# Fitting a nanobody to an AsnC/Lrp ligand-binding domain

A surface that mixes small nonpolar groups with long, charged side chains poses a chemical problem: a binder must cover the first without stranding the second away from water or a partner. The target here, an AsnC/Lrp ligand binding domain-containing transcription regulator, presented such a site, with a proline-glycine loop beside helices bearing arginine, lysine and neutral polar residues.

Target sequence: MRAPSQRRARAVRAFVLIEAKPGKALEAAARIAKIPGVLGAWACTGPYDVIAHVEAVDMKSVGRMVANTLQKVPGIDRTITCVAI

Starting nanobody: QVQLVESGGGSVQAGGSLRLSCAASGSIDDIAVYGWFRQAPGKEREGVAALVLYIGRRYYANSVKGRFTVSLDNAKNTVYLQMNSLKPEDTALYYCAASTSAGFSFEEFKKYAYWGQGTQVTVSA

In silico complex, binder last:
Amino acid sequence: MRAPSQRRARAVRAFVLIEAKPGKALEAAARIAKIPGVLGAWACTGPYDVIAHVEAVDMKSVGRMVANTLQKVPGIDRTITCVAI
Amino acid sequence: QVQLVESGGGSVQAGGSLRLSCAASGSIDDIAVYGWFRQAPGKEREGVAALVLYIGRRYYANSVKGRFTVSLDNAKNTVYLQMNSLKPEDTALYYCAASTSAGFSFEEFKKYAYWGQGTQVTVSA
């Protein structure tokens, strides 16, 4: 009985690429991981300091979560949101 | 600014039901979370239920799971708390709260959320 699940809109998922202030990546990742809708958040050694995996009910909701919740975490400079297709 | 007006409180015998309403008005387009809180005399305000809009999830305090249900009527911008199987321990002043951010700790939420004036629920044995 799996056919009905293919008719439903699924949650929108995104990866948020985050630049953090020097020394703030671990603290920011820990706080981001506790935000409802964040599936995971990791401090990284690459060109971005934190990567967050997020979900929301639609694309507008992803944007609102990033702007109103995620970007207000102390120590964050910039974010880029990559919506999964 | 956001205004929240609670209603539906009252007195009921244990085992009874009540439905609280919270009408939201003002700049509500950016609200991310609605919550219900309660405060009994001499106690700290505690979370009862929350609805996080951008993920469509509902959260409940353990003491009310299975008995209380939070919901939203988008057309009326009204949040409800359906309270069933009420117990004397549920007696409290119930508050509706709303925030544009869901990432706050409880203390930050209390500071930055919009709050209603509260509605009294009294459950007699």

All structures and effects on binding were computed predictions, not measurements. Residues are numbered sequentially along each chain, not by an antibody scheme.

At the start, the binder's CDR2 loop placed Val52, Tyr54 and Ile55 against target Pro36. In CDR1, Asp30 formed a salt bridge with target Arg64, while in CDR3, Glu108 paired with target Arg31. Each variant was made from, and compared with, the best design so far, called the reference.

## The three loops and the target's arginines

With A32N, T100E and E108D, the binder was predicted to bind far less avidly. Binder Ala32 had made no steady contact, Thr100 had only grazed the target, and Glu108 had held a salt bridge. A shorter aspartate may have struggled to reach target Arg31, but the variant had no reliable pose in which to check this.

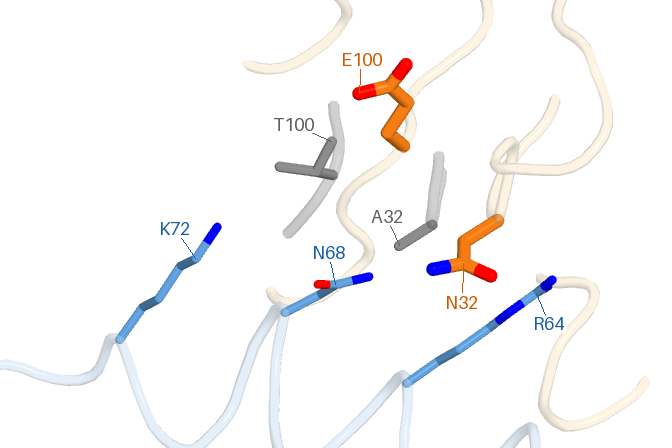
T100E and A32N near target Arg64, Asn68 and Lys72, with old side chains gray, new ones orange and target residues blue. These views use one predicted model apiece and draw its polar contacts as dashes; the description keeps to bonds found in a majority of the models.

For the L53T, I55V and G103E variant, predicted binding improved, making it the reference. The new Glu103 took over the salt bridge to target Arg31 from binder Glu108 and lay against target Ile35. Val55 met target Glu55 instead of Pro36 and Gly37, while position 53 stayed marginal. Giving a glycine position an acid that reached arginine plausibly helped, though no change was isolated.

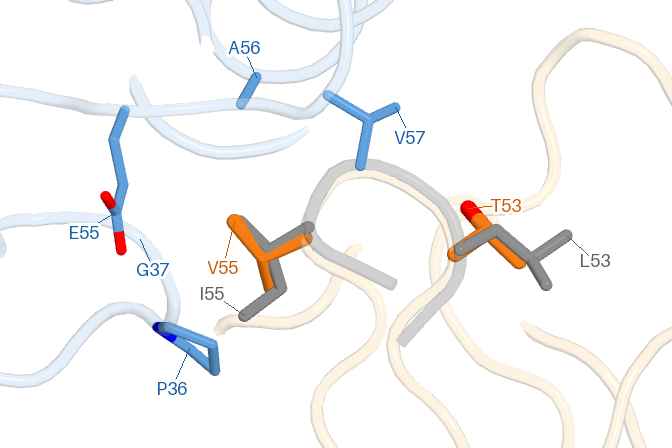
I55V and L53T beside target Pro36, Gly37, Glu55, Ala56 and Val57.

The T100E variant was modelled as about as good a binder as the reference, and was not kept. Threonine and glutamate alike merely brushed target Asn68 and Thr69, so the added charge found no partner.

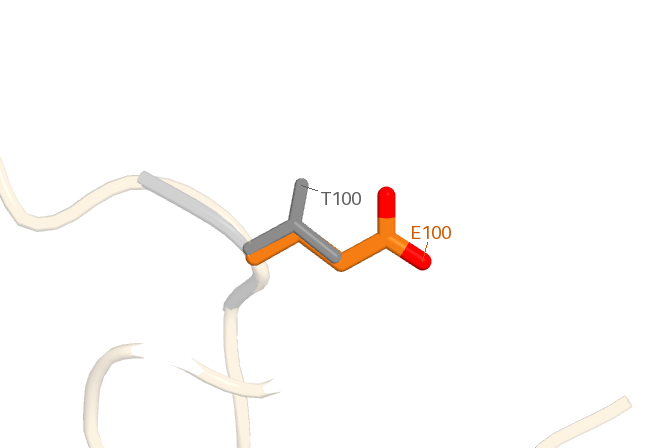
T100E, with no target residue close enough to draw.

The D30Y and Y59R changes seemed to hurt predicted binding badly, leaving no dependable pose. Binder Asp30 had paired with target Arg64, a salt bridge that tyrosine cannot make. Position 59, formerly just touching target Pro36, also gained a positive charge. Either change could have weakened attraction to this basic site.

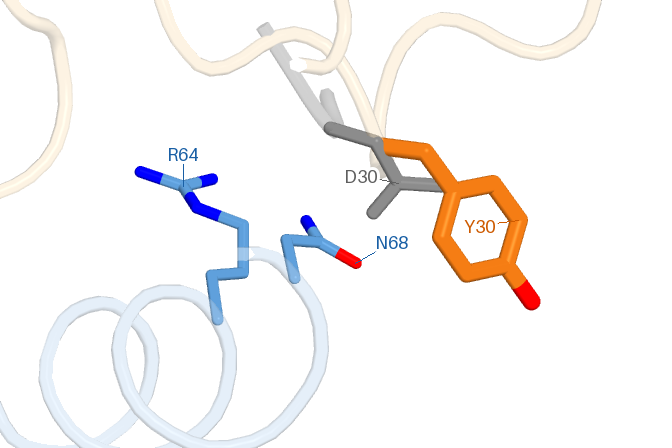
D30Y near target Arg64 and Asn68.

As for A32N and G56D, computed binding improved, and both entered the reference. Their own contacts explained little: Asn32 skimmed target Asn68 and Thr69, and Asp56, like the glycine before it, hardly met target Val57. Elsewhere, binder Tyr54 gained packing against target Thr69, and Val55 against target Pro36 and Gly37, while CDR3 gave up a hydrogen bond and some packing. CDR2 may have become better seated.

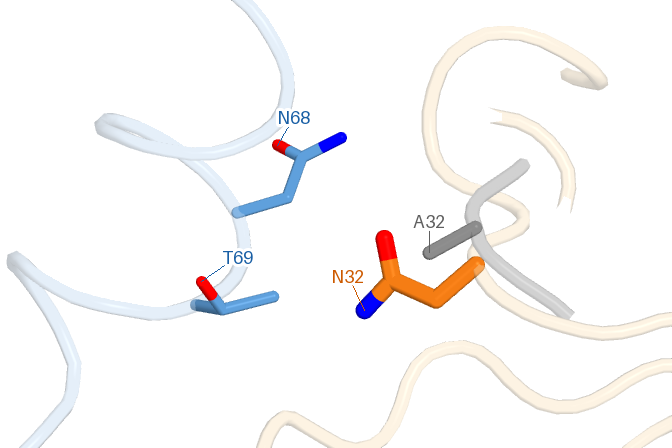
A32N beside target Asn68 and Thr69.

## The polar edges of the site

With T53I and Y59F, the binder was expected to bind much less avidly, and could not be placed with confidence. In the reference, binder Thr53 now hydrogen-bonded to target Arg64, while Tyr59 only grazed target Pro36. Both changes removed a hydroxyl, and the threonine's seemed the likelier loss because it had a partner.

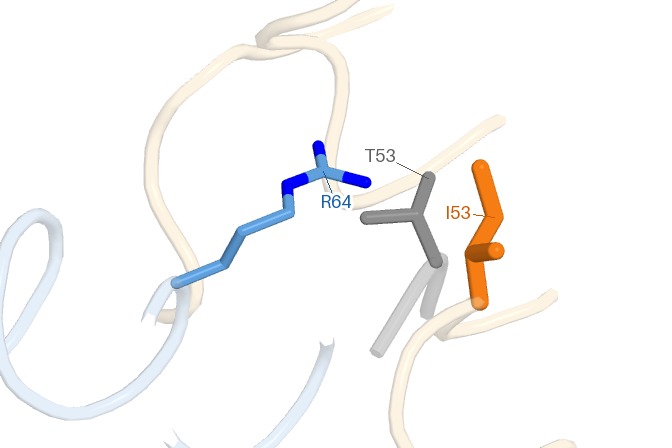
T53I beside target Arg64.

For the S105D variant, predicted binding persisted essentially unchanged, and the reference stood. Neither serine nor aspartate touched the target steadily at this CDR3 position, suggesting that extra negative charge alone offered little.

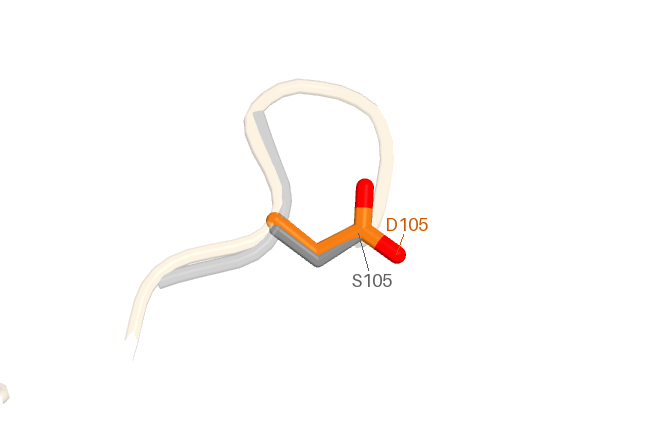
S105D, with no target residue within drawing range.

The N32D, T100E and E103D variant was computed to be a far worse binder than the reference. Yet Asp103 kept the salt bridge to target Arg31, Asp32 added one to target Arg64, and Glu100 remained peripheral. Binder Tyr54 and Ala102 both stopped packing against target Thr69, so the new polar bonds may have come at the expense of fit.

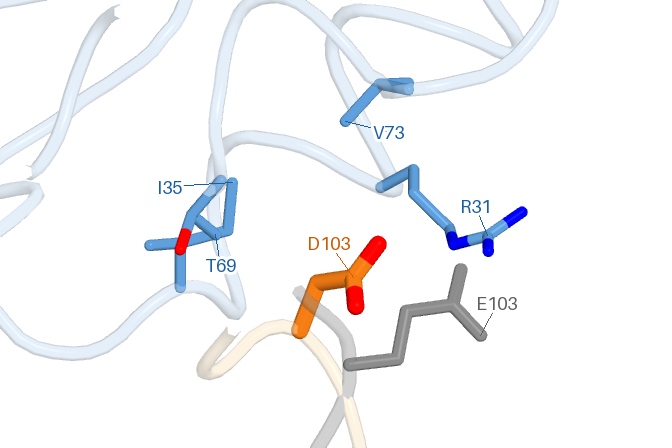
E103D among target Arg31, Ile35, Thr69 and Val73.

## CDR2 at the proline loop, CDR1 at the helix

The D30Y and V55Q changes appeared to hurt modelled binding severely, and no trustworthy pose emerged. Binder Asp30 by now only brushed target Asn68, whereas Val55 nestled against target Pro36, Gly37, Glu55 and Ala56. A longer, polar glutamine plausibly suited that surface poorly, although Tyr30 could have shared the blame.

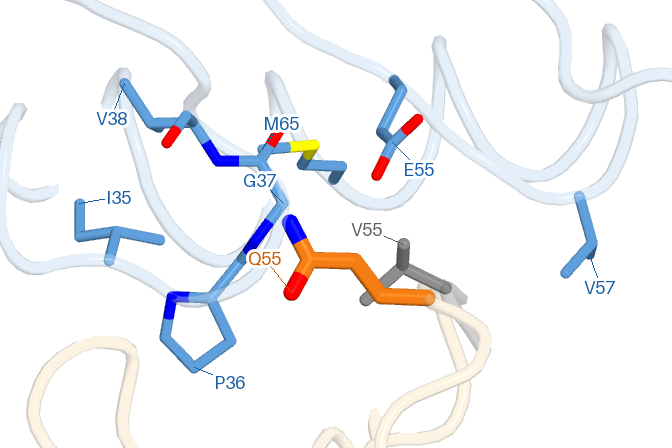
V55Q laid onto the earlier design's pose, near target Pro36, Gly37, Glu55 and Val57.

In the case of N32W, T53Y and Y54V, predicted binding suffered. Val54 retained the main-chain hydrogen bond to target Val57 and contact with Ser61, but lost tyrosine's bond to the backbone of target Pro36 and its packing against Pro36, Met65 and Thr69. Tyr53 lacked threonine's bond to target Arg64. Trp32 spread across target Arg64, Asn68 and Thr69, apparently without compensating.

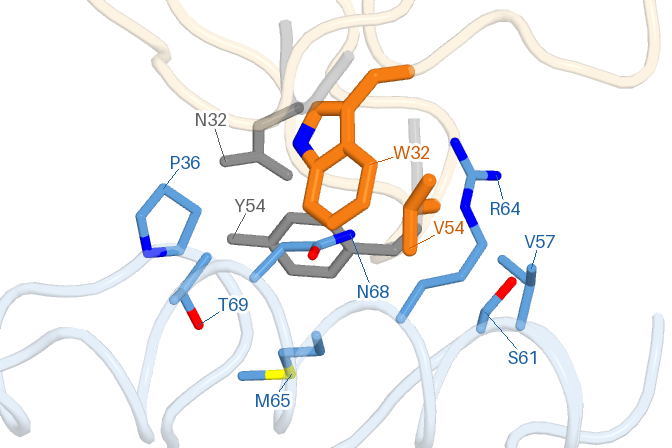
Y54V and N32W with target residues including Pro36, Val57, Arg64, Met65 and Thr69.

With V52I, V55F and R57Y, the binder was predicted to hold the target far less avidly, and had no convincing pose. Both binder valines had rested on target Pro36, while Arg57 had scarcely reached it. Enlarging both valines may have crowded a close fit against the target loop.

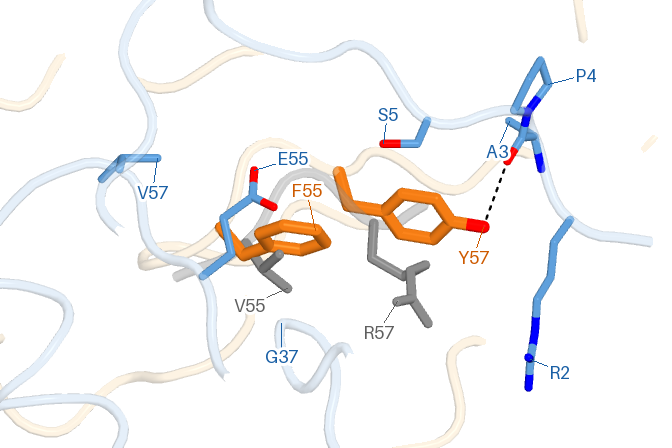
V55F and R57Y near target Arg2 to Ser5, Gly37, Glu55 and Val57.

For the N32D variant, computed binding deteriorated. This single change turned glancing contacts into a salt bridge with target Arg64 and hydrogen bonds to Asn68 and Thr69. As in the earlier variant containing it, however, binder Tyr54 and Ala102 lost their packing against target Thr69. That rearrangement, or the cost of stripping water from a carboxylate, may have outweighed the new bonds.

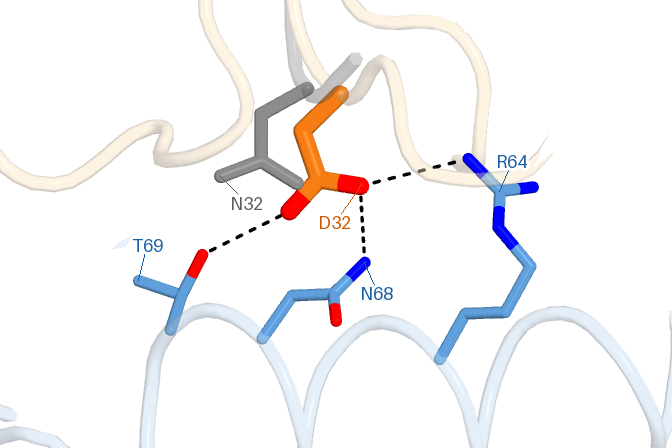
N32D beside target Arg64, Asn68 and Thr69.

The I31W, Y54T and A102Q variant was predicted to be a worse binder than the reference. Thr54 kept the backbone bond to target Val57, while Gln102 took over tyrosine's bond to target Pro36 and its contact with Met65. The Trp31 backbone bonded to target Arg64. However, the pose shifted and binder Val55 left target Gly37, Glu55 and Ala56, suggesting that replacing individual contacts did not preserve the overall fit.

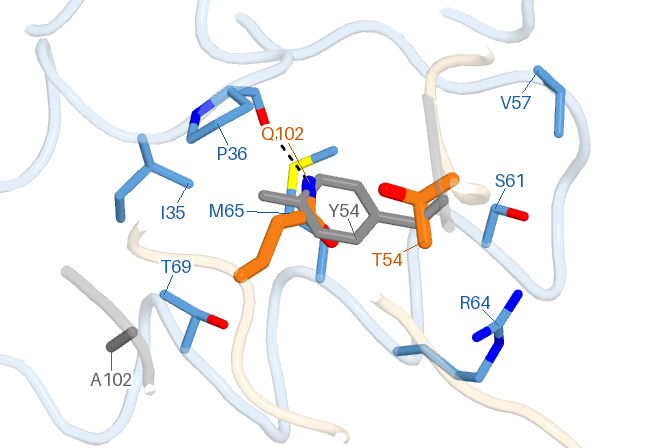
Y54T and A102Q with target residues including Pro36, Val57, Ser61, Met65 and Thr69.

The D29Y, T53I and Y59N changes seemed to hurt in the prediction. Tyr29 added packing and a backbone bond to target Arg64, and Ile53 exchanged a hydrogen bond to that arginine for packing. Asn59 made no steady contact. Binder Val55 again lost target Gly37, Glu55 and Ala56, so gains on the helix may have drawn CDR2 out of place.

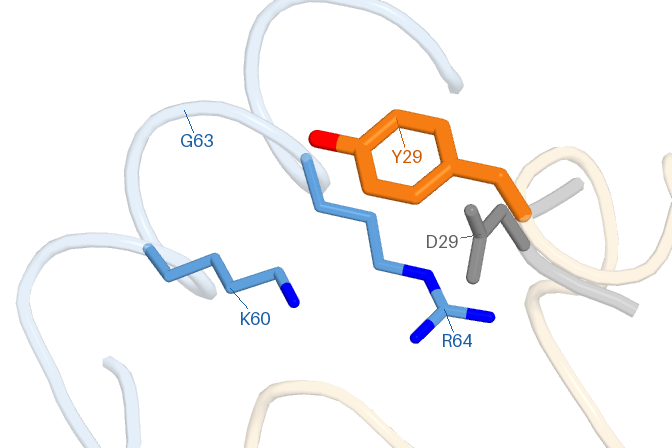
D29Y near target Lys60, Gly63 and Arg64.

As for T53M, V55I and T100W, modelled binding suffered greatly. Met53 lost the hydrogen bond to target Arg64, and Ile55 kept target Pro36 and Gly37 but not Glu55 or Ala56. Although Trp100 leaned on target Lys72, the pose moved, separating binder Val52 from target Pro36 and Tyr54 from target Thr69. The added bulk probably disturbed the seating of CDR2.

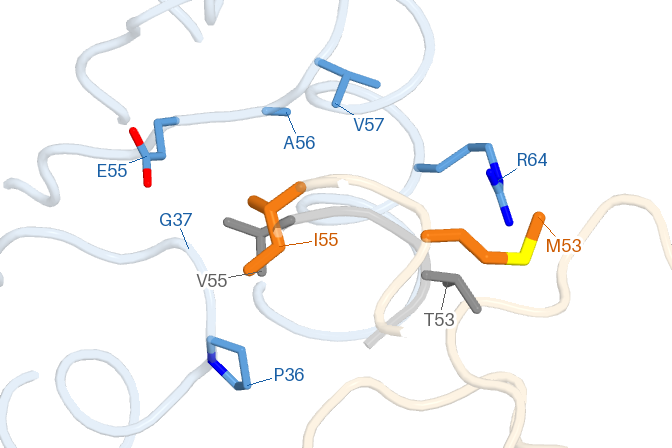
V55I and T53M with target Pro36, Gly37, Glu55, Ala56, Val57 and Arg64.

## CDR3 and its neighboring loops

With F106W, the binder was expected to bind more avidly, and this variant became the reference. Neither aromatic side chain contacted the target steadily. Nearby, however, the backbone of binder Thr100 gained a hydrogen bond to target Lys72, and Glu103 gained packing against target Lys34. The benefit belonged to this one change, and the larger ring may have acted by adjusting the shape of CDR3.

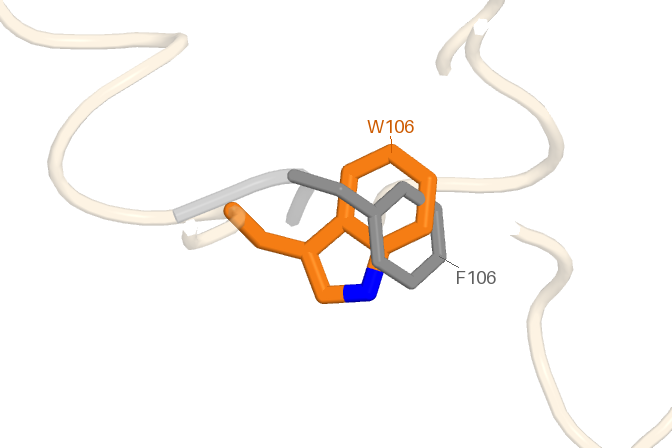
F106W, with no target residue near enough to show.

For the I28V, T100E and E107A variant, predicted binding deteriorated. Val28 only skimmed target Arg64, and position 107 remained out of steady contact. Glu100 lost the backbone bond to target Lys72. That bond had been absent when T100E alone was neutral, which could explain the difference, though the accompanying changes might also have mattered.

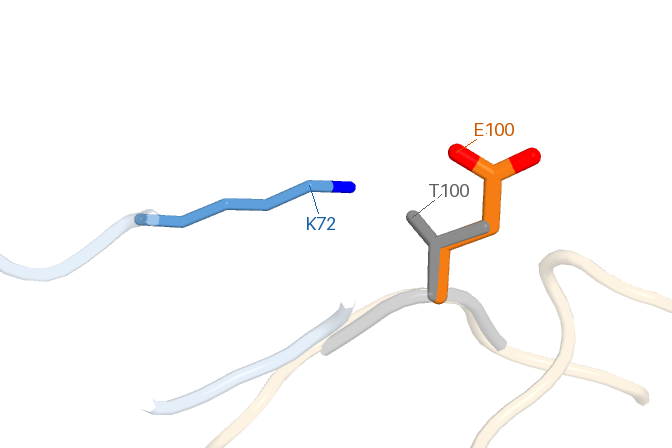
T100E near target Lys72.

The I28V, T100E and F109Y variant was modelled as a much worse binder than the reference. Positions 28 and 109 had no steady target contact before or after. The bond to target Lys72 again disappeared, along with bonds from binder Asp29 and Asn32 to target Asn68 and the packing of Ala102 against target Thr69. Such scattered losses suggested an indirect effect on both loops.

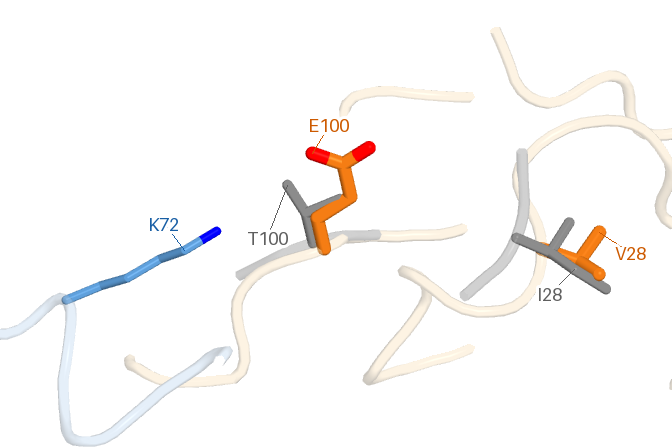
T100E and I28V, shown with target Lys72.

The N32Y, V55S and D56M changes appeared to hurt computed binding greatly, and gave no reliable pose. Binder Asn32 had bonded to the backbone of target Asn68, Val55 had covered the proline loop and adjacent strand, and Asp56 had been marginal. Losing the amide or valine's nonpolar surface could have been costly, but their effects could not be separated.

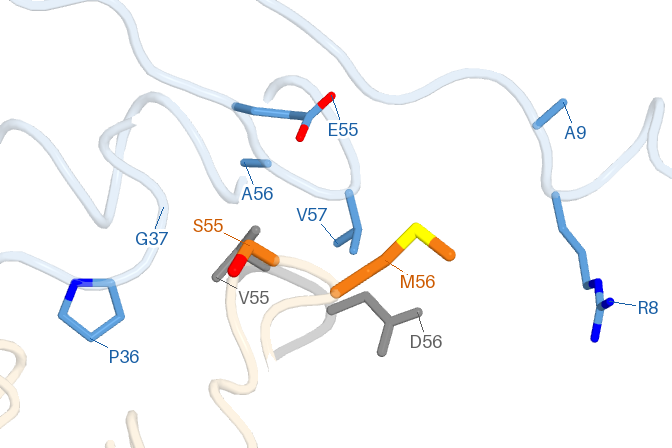
V55S and D56M with target residues including Pro36, Gly37, Glu55, Ala56 and Val57.

## The interface as a whole

The best design overall was the F106W variant, which also carried A32N, L53T, I55V, G56D and G103E. It was predicted to bind far better than the starting nanobody, with moderate confidence in the modelled interface.

Final sequence: QVQLVESGGGSVQAGGSLRLSCAASGSIDDINVYGWFRQAPGKEREGVAALVTYVDRRYYANSVKGRFTVSLDNAKNTVYLQMNSLKPEDTALYYCAASTSAEFSWEEFKKYAYWGQGTQVTVSA

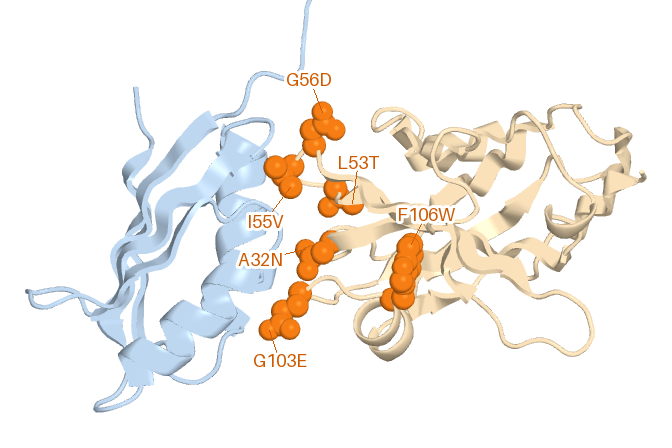
The whole final complex, with the target pale blue, the binder pale orange and side chains that differ from the start as orange spheres.

The predictions favored a closely fitted CDR2 around target Pro36. Binder Tyr54 supplied a ring against target Pro36, Ser61, Met65 and Thr69, plus hydrogen bonds to the target backbone. Compact, nonpolar valines at 52 and 55 completed this patch, with a small polar threonine at 53. Every variant that replaced one of these fared worse, although always with several changes at once.

Around that center, the favored binder had a neutral amide at 32 facing target Asn68, a small alanine at 102 against target Thr69, and a glutamate at 103 reaching target Arg31. The backbones of binder Asp29 and Thr100 bonded to target Asn68 and Lys72, respectively, and tryptophan at 106 appeared to help indirectly.

The predictions argued against aspartate at 32 and, less directly, against shrinking Tyr54 or making Val55 larger or polar. Acids added alone at 100 or 105 brought no gain. Above all, they favored keeping CDR2 seated over adding contacts on the helix at the cost of that packing.